# Design review: an antibody Fv against a phosphopantetheine attachment site

The target is the phosphopantetheine attachment site from Pseudonocardiaceae: MTADISTPTVESIGAWLTERVAEYVDAPKESIASDVPFGEYGLDSVAAFTVCTDIEDHLGLVLEPTVLWDHPTIDALSAFLVGELNTAR

The starting Fv, with its heavy chain (HC) and light chain (LC) each numbered sequentially: VH: EVQLVESGGGLVQPGGSLRLSCAASGFTLSSYSMHWVRQAPGQGLEWVAYISRNSRITSYADSVKGRFTISADTSKNTAYLQMNSLRAEDTAVYYCARFGSGLYGGGFDDALAYWGQGTLVTVSS VL: DIQMTQSPSSLSASVGDRVTITCRASQSYPHLLAWYQQKPGKAPKLLIYSATSLQSGVPSRFSGSRSGTDFTLTISSLQPEDFATYYCQQLDLRSARLTFGQGTKVEIK

Predicted starting complex, target first:
Amino acid sequence: MTADISTPTVESIGAWLTERVAEYVDAPKESIASDVPFGEYGLDSVAAFTVCTDIEDHLGLVLEPTVLWDHPTIDALSAFLVGELNTAR
Amino acid sequence: EVQLVESGGGLVQPGGSLRLSCAASGFTLSSYSMHWVRQAPGQGLEWVAYISRNSRITSYADSVKGRFTISADTSKNTAYLQMNSLRAEDTAVYYCARFGSGLYGGGFDDALAYWGQGTLVTVSS
Amino acid sequence: DIQMTQSPSSLSASVGDRVTITCRASQSYPHLLAWYQQKPGKAPKLLIYSATSLQSGVPSRFSGSRSGTDFTLTISSLQPEDFATYYCQQLDLRSARLTFGQGTKVEIK
Repeated sequence: MTADISTPTVESIGAWLTERVAEYVDAPKESIASDVPFGEYGLDSVAAFTVCTDIEDHLGLVLEPTVLWDHPTIDALSAFLVGELNTAR
Repeated sequence: EVQLVESGGGLVQPGGSLRLSCAASGFTLSSYSMHWVRQAPGQGLEWVAYISRNSRITSYADSVKGRFTISADTSKNTAYLQMNSLRAEDTAVYYCARFGSGLYGGGFDDALAYWGQGTLVTVSS
Repeated sequence: DIQMTQSPSSLSASVGDRVTITCRASQSYPHLLAWYQQKPGKAPKLLIYSATSLQSGVPSRFSGSRSGTDFTLTISSLQPEDFATYYCQQLDLRSARLTFGQGTKVEIK
């Protein structure tokens, strides 16, 4: 059974972001809260930009490099990204 | 208290290699990224390299890319800078440094609050 | 890469003077600039992070400000211990690299 979704959802983007944060901070994904600012998990400025480029590659978007500063939690960023995807198509 | 102590500097001929060490105490290296910054005699500061806390992201200045490698050994709480194919322009005091913590509510660490004392590397024939 | 133009390269001032040092970038982000003080033979010391935030233990006579792509370090009343070289530093988000300004040497008049 394929779970190929032609339009990502807030939930699917949130799950993907949770995995990225967990990888960057070397923690179990279950310990990542979606309403905690990225910087409190120890994501520094260089890593935050790397996540931005990962998002661009994953979703096919062009984003401002400051996107994680502007939307600093998984919840806020997921909502923003869904909005960007809707505007792009 | 956070301390960073560099070692491994010395005199080396062009084309040679050195490995610098940065021993960290007062914090766990696996929780923070590390940087190397150098300063040639009488010159300004030049950022050299970065390694993320999980060691999966590295970044290098163009002047050293392909020749220098930053790494970390969390079991020894120590970061390293392997310097190969050394050139006269690599002569400098090399500092290791760490971003500060103190950003809350959506900020990210972006400034080097903790520095070691530096170790001198001289590349001369 | 983002070019950092730090000015002046040097200045002479007297104890008690107000001193300003500027950095300009061709493109910049407001929360990614830091200011450092360095005395001869010593490691740099962080003064200001995130453009305007005073680092713990730094005297309140130091302040940072931003207007567009112009960043300013101000010393409101210069003290004898403030004669040093000052550097700005910014994260270049496009290359994921840090860039330092050229430095400003503050000398006693």

All structures and binding outcomes here are computed predictions, and none comes from an experiment.

## HC CDR3 and its neighbours

Round 1 makes HC L103Y, G105P and D109E. Basically, these changes push predicted binding upward, and the variant becomes the working design. HC L103 has no lasting contact, whereas tyrosine lays its broad ring against target G39 and E40. HC 105 stays off the target. HC E109 keeps its backbone hydrogen bonds to target S45 but stops packing against D44, while HC F99 picks up target V46. The tyrosine is a plausible contributor, though it is not tested alone.

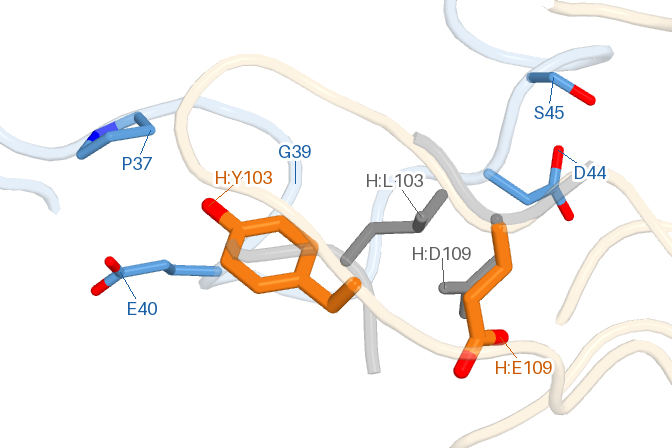
HC D109E and L103Y beside target P37, G39, E40, D44 and S45, with old side chains gray, new ones orange and target residues blue. Here and below, any dashes link polar atoms that lie close in one sampled model; the discussion ignores those that don't recur across predictions.

Round 2 combines HC N54S and Y103T with LC L32V. The variant's predicted affinity for the target decreases, so it is set aside. HC S54 keeps a hydrogen bond to the backbone of target Y24, but loses the one to E23 and the packing against Y24. HC T103 gives up target G39 and E40, while LC V32 still meets target W69. The salt bridge from HC R56 to target E23 also goes. Shorter side chains probably cost reach.

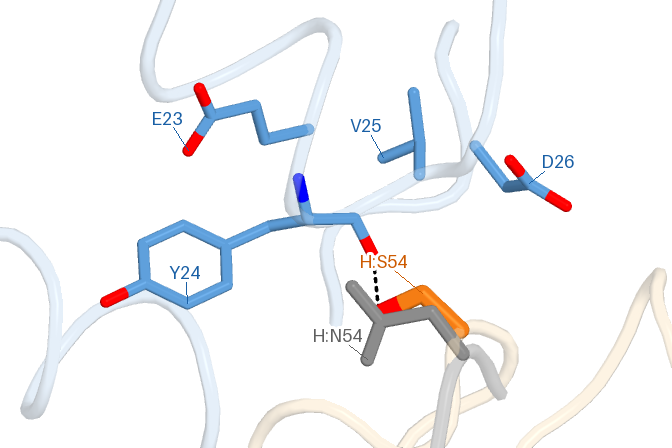
HC N54S beside target E23, Y24, V25 and D26.

Round 3 tries HC F108Y alone. This variant is about level with the working design in predicted binding and is not kept. Either ring sits in a pocket formed by target F38, G39, L43, D44, S45, A48, L68 and W69. The new hydroxyl bonds to the backbone of target L68, perhaps only repaying the cost of taking it out of water.

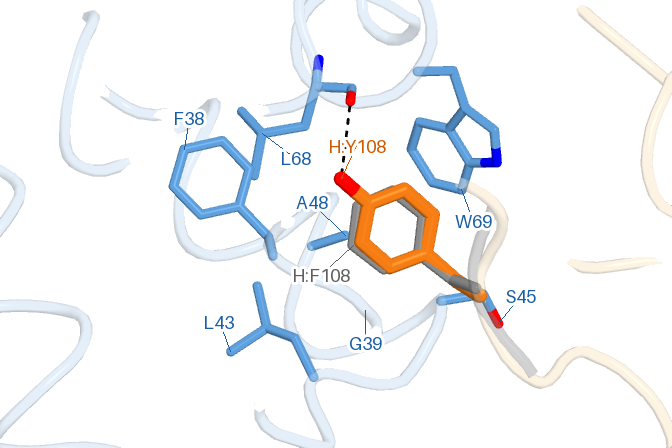
HC F108Y among target F38, G39, L43, S45, A48, L68 and W69.

Round 4 pairs HC F108Y with D110H. The pair pushes computed binding upward, and both changes are carried forward. HC Y108 makes the same contacts as in round 3, so the difference points to HC D110H, at least alongside the tyrosine. Old and new residues at HC 110 only graze target S45, which leaves the gain unexplained by contacts. Removing a negative charge near an acidic target may help.

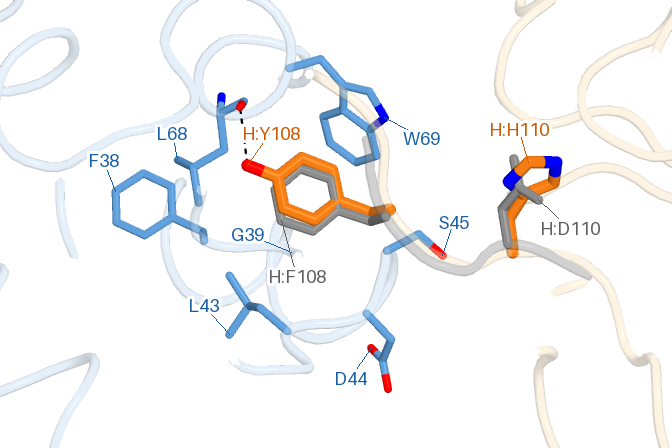
HC F108Y and D110H with target F38, L43, D44, S45, L68 and W69.

Round 5 makes HC G107L and E109T. The variant's expected affinity falls sharply, and both changes are dropped. HC T109 preserves the backbone bonds to target S45. HC L107 brushes target G39, as glycine does, and now W69 too. Such small differences do not explain the loss. The loop may need glycine's flexibility, or may tolerate a branched threonine poorly.

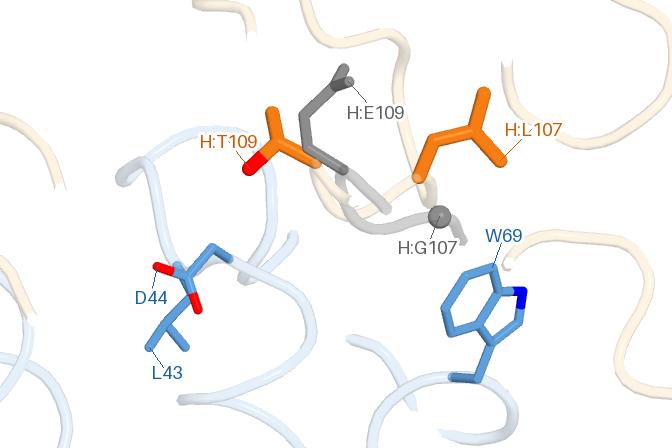
HC E109T and G107L near target L43, D44 and W69.

## HC CDR2 and the pocket around HC 108

Round 6 brings together HC I57L, G107S and Y108R. This variant is predicted to be a far weaker binder than the working design and is discarded. Beforehand, HC I57 rests against target Y24, A47 and T50, and HC Y108 fills the pocket. The variant cannot be placed reliably, so its contacts are unknown. Burying arginine's charge in a largely nonpolar pocket is one likely problem.

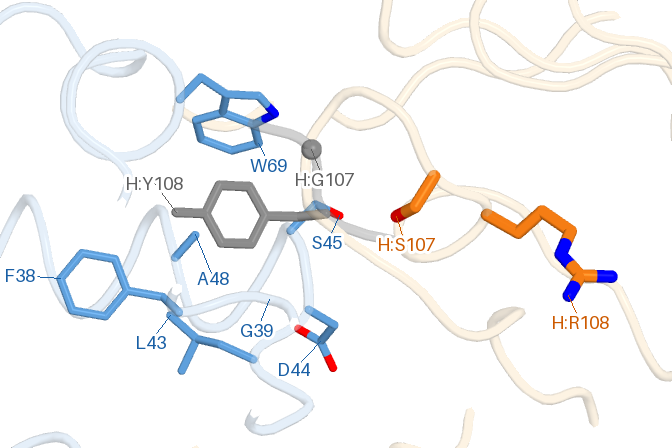
HC Y108R and G107S, laid onto the earlier design's pose, with target F38, G39, L43, D44 and W69.

Round 7 makes HC R53G, R56P and Y104R. Basically, the set pushes predicted binding steeply downward, and the working design stands. HC G53 loses arginine's packing against target Y24 and V25 and its hydrogen bond to the Y41 backbone. HC P56 loses the salt bridge to target E23. Neither residue at HC 104 holds a contact. The lost arginine contacts are a reasonable explanation, though glycine and proline could also reshape the loop.

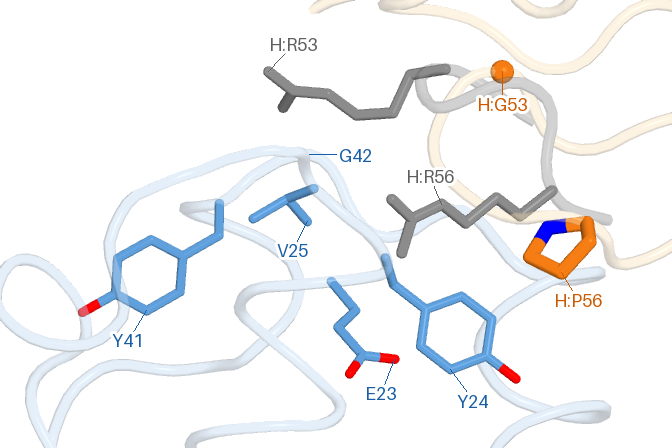
HC R53G and R56P beside target E23, Y24, V25, Y41 and G42.

Round 8 pairs HC S52N with Y108P. The variant's modelled affinity decreases greatly, so neither change stays. HC 52 goes from skimming target Y24 to hydrogen bonding with D44, but proline at HC 108 leaves the pocket. The binder shifts, and HC R53 comes off target Y24 and V25. New polar contacts apparently cannot make up for the missing ring.

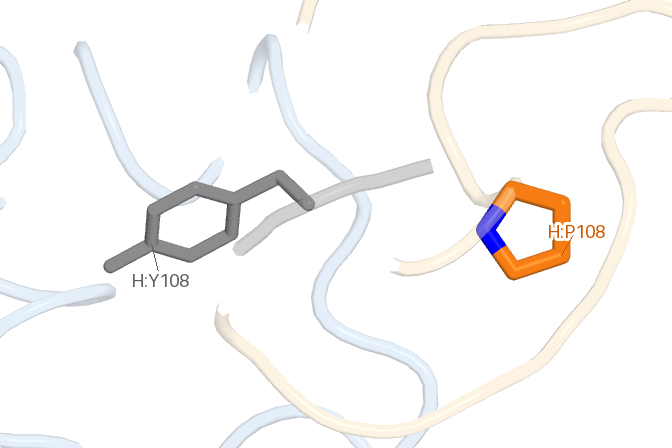
HC Y108P, with the old binder laid onto the new pose and no target residue close enough to draw.

Round 9 tries HC Y108A with LC L93S. This variant is a weaker predicted binder than the working design and is not adopted. Alanine holds none of the pocket contacts, and the binder docks differently. LC 93 trades packing against target P65 for packing against F49 and hydrogen bonds to T50 and T53. These may cushion the loss, but they belong to another binding arrangement.

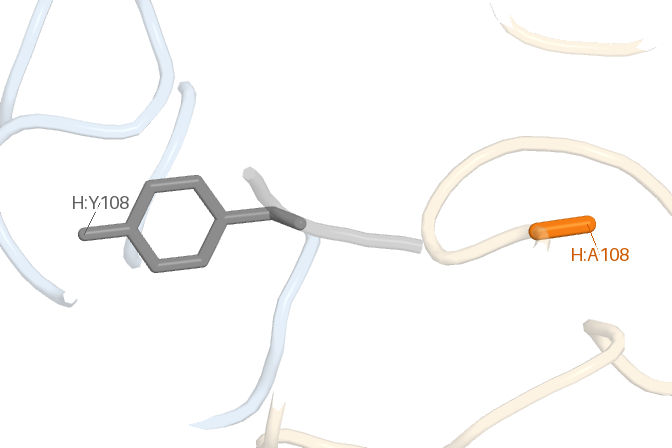
HC Y108A, with the old binder overlaid on the new pose and no target residue within drawing range.

Round 10 makes HC R56H, Y104H and Y108Q. Together they push expected binding far downward, and all are dropped. HC H56 lacks the salt bridge to target E23, HC Q108 loses the pocket, and HC H104 gains only a glancing contact with target W69. As the binder shifts, HC Y103 reaches target S45, A48 and L68, but covering that part of the pocket seems insufficient.

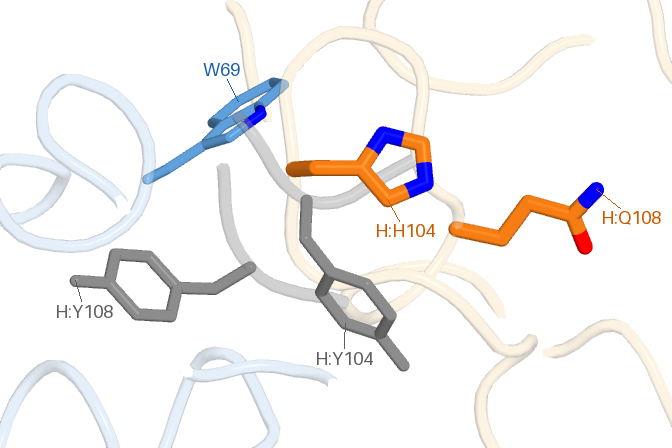
HC Y108Q and Y104H near target W69, with the old binder laid onto the new pose.

Round 11 combines HC I57V and Y108F with LC R94S. The variant's predicted affinity decreases, leaving the working design unchanged. The shorter HC V57 keeps target Y24 but loses A47 and T50. HC F108 fills the pocket without the bond to target L68, and LC 94 loses a faint contact with target F49. Since the two rings perform alike in round 3, suspicion leans toward the valine, although no change is isolated here.

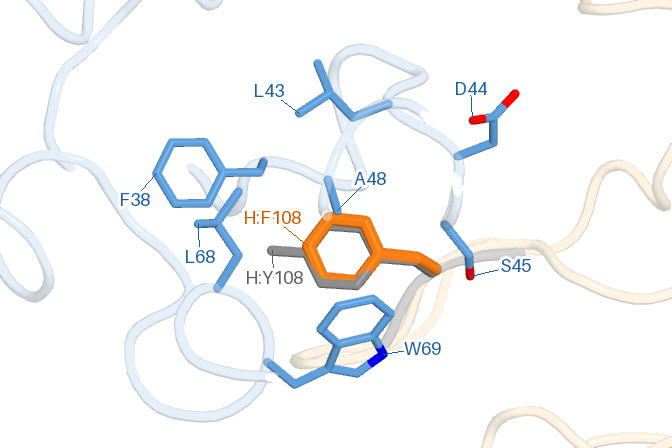
HC Y108F among target F38, L43, D44, S45, A48, L68 and W69.

## The loops facing target W69 and S45

Round 12 tests HC G106D. This variant is computed to bind far more weakly than the working design and is discarded. Glycine lies lightly against target W69 and P72, while aspartate keeps neither contact. The binder shifts, and HC Y108 loses target F38 and G39. A side chain here may distort the loop, and a negative one may also be repelled by the acidic target.

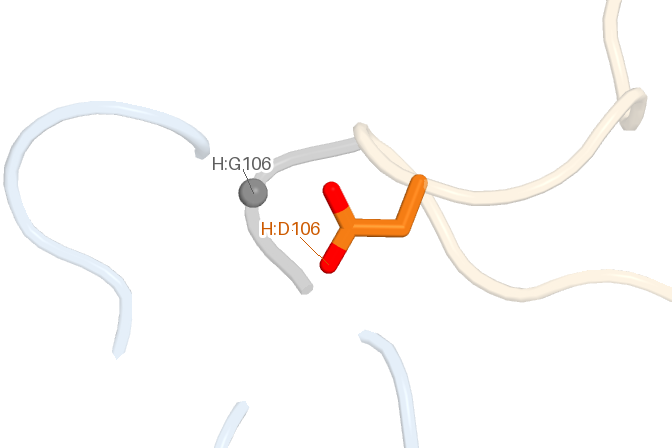
HC G106D, with the old binder placed on the new pose and no target residue near enough to show.

Round 13 tests LC H31P. Basically, it pushes predicted binding upward and joins the working design. Neither histidine nor proline has a stable contact with the target, so the effect looks indirect. LC Y29 gains packing against target T66, HC Y103 reaches target P37, and the HC Y108 backbone bonds to target S45. Proline may hold LC CDR1 in a shape that seats both chains better.

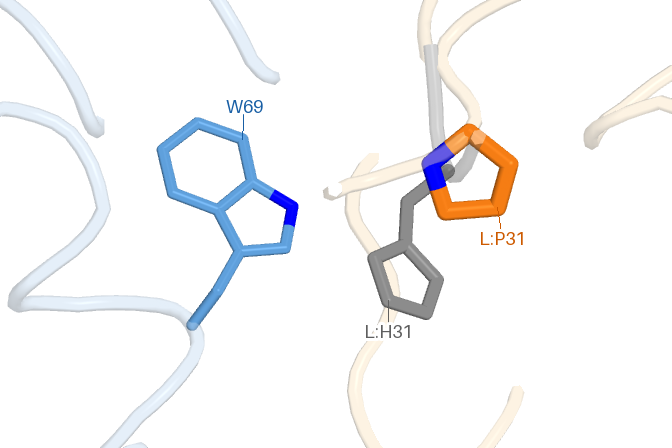
LC H31P near target W69.

Round 14 tests HC Y108M. The variant's modelled affinity drops sharply, so tyrosine stays. Methionine keeps neither the pocket packing nor the hydrogen bonds to target S45 and L68. New contacts from HC Y104 to target W69 and from LC P30 to target T66 do not compensate. This single change suggests that the pocket needs a broad, rigid ring as well as hydrophobicity.

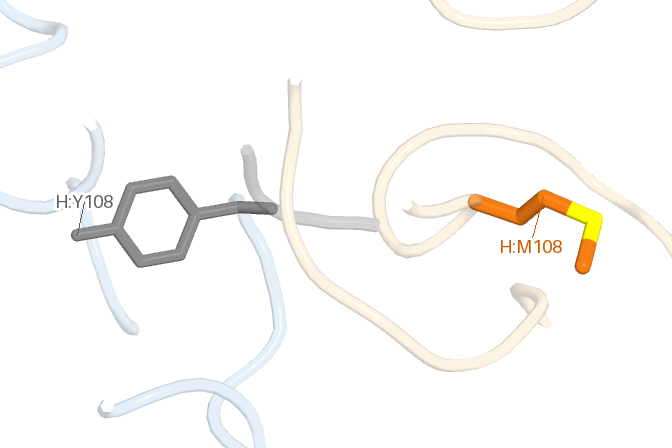
HC Y108M, with the old binder laid onto the new pose and no target residue close enough to draw.

Round 15 tests HC E109D. This variant is essentially no different from the working design in predicted binding, and glutamate is retained. Both residues bond to target S45 through their backbone, which probably explains why the length of the acidic side chain matters little. It also hints that the gain in round 1 comes from the other changes made there.

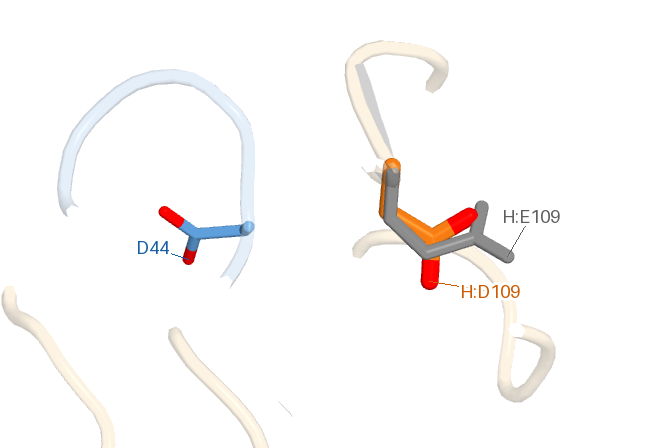
HC E109D beside target D44.

## The whole interface

The best design is the round 13 variant, which carries HC L103Y, G105P, F108Y, D109E and D110H with LC H31P. It is predicted to bind far better than the starting Fv, and its interface is modelled with confidence.

Its sequence: VH: EVQLVESGGGLVQPGGSLRLSCAASGFTLSSYSMHWVRQAPGQGLEWVAYISRNSRITSYADSVKGRFTISADTSKNTAYLQMNSLRAEDTAVYYCARFGSGYYPGGYEHALAYWGQGTLVTVSS VL: DIQMTQSPSSLSASVGDRVTITCRASQSYPPLLAWYQQKPGKAPKLLIYSATSLQSGVPSRFSGSRSGTDFTLTISSLQPEDFATYYCQQLDLRSARLTFGQGTKVEIK

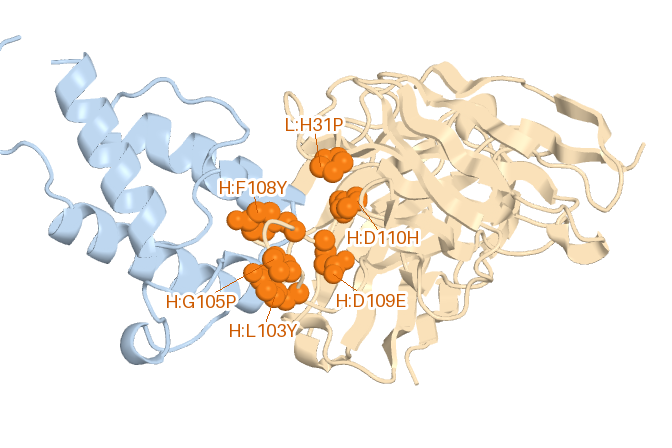
The whole final complex, with the target pale blue, the binder pale orange and side chains that differ from the start as orange spheres.

Above all, the predictions favor an aromatic ring at HC 108, in the pocket lined by target F38, L43, A48, L68 and W69. Tyrosine and phenylalanine both fit, and every variant lacking them fares worse. Nearby, they favor tyrosine at HC 103, either acidic residue at HC 109 with its backbone bonded to target S45, and histidine over aspartate at HC 110. HC S33 and Y50 supply hydrogen bonds to target D44, though neither is varied.

Toward target E23 to V25, the preferred designs keep long, basic HC R53 and R56 and the amide of HC N54, with nonpolar HC I57 against target A47 and T50. That evidence comes from grouped changes. Aromatic and nonpolar LC Y29, P30, L32 and L93 surround target W69, and proline is favored at LC 31.

The predictions argue against shortening the HC CDR2 contact residues, placing aspartate at HC 106 and, less certainly, replacing glycine at HC 107. Positions with little direct contact deserve care, since they can move predicted binding in either direction.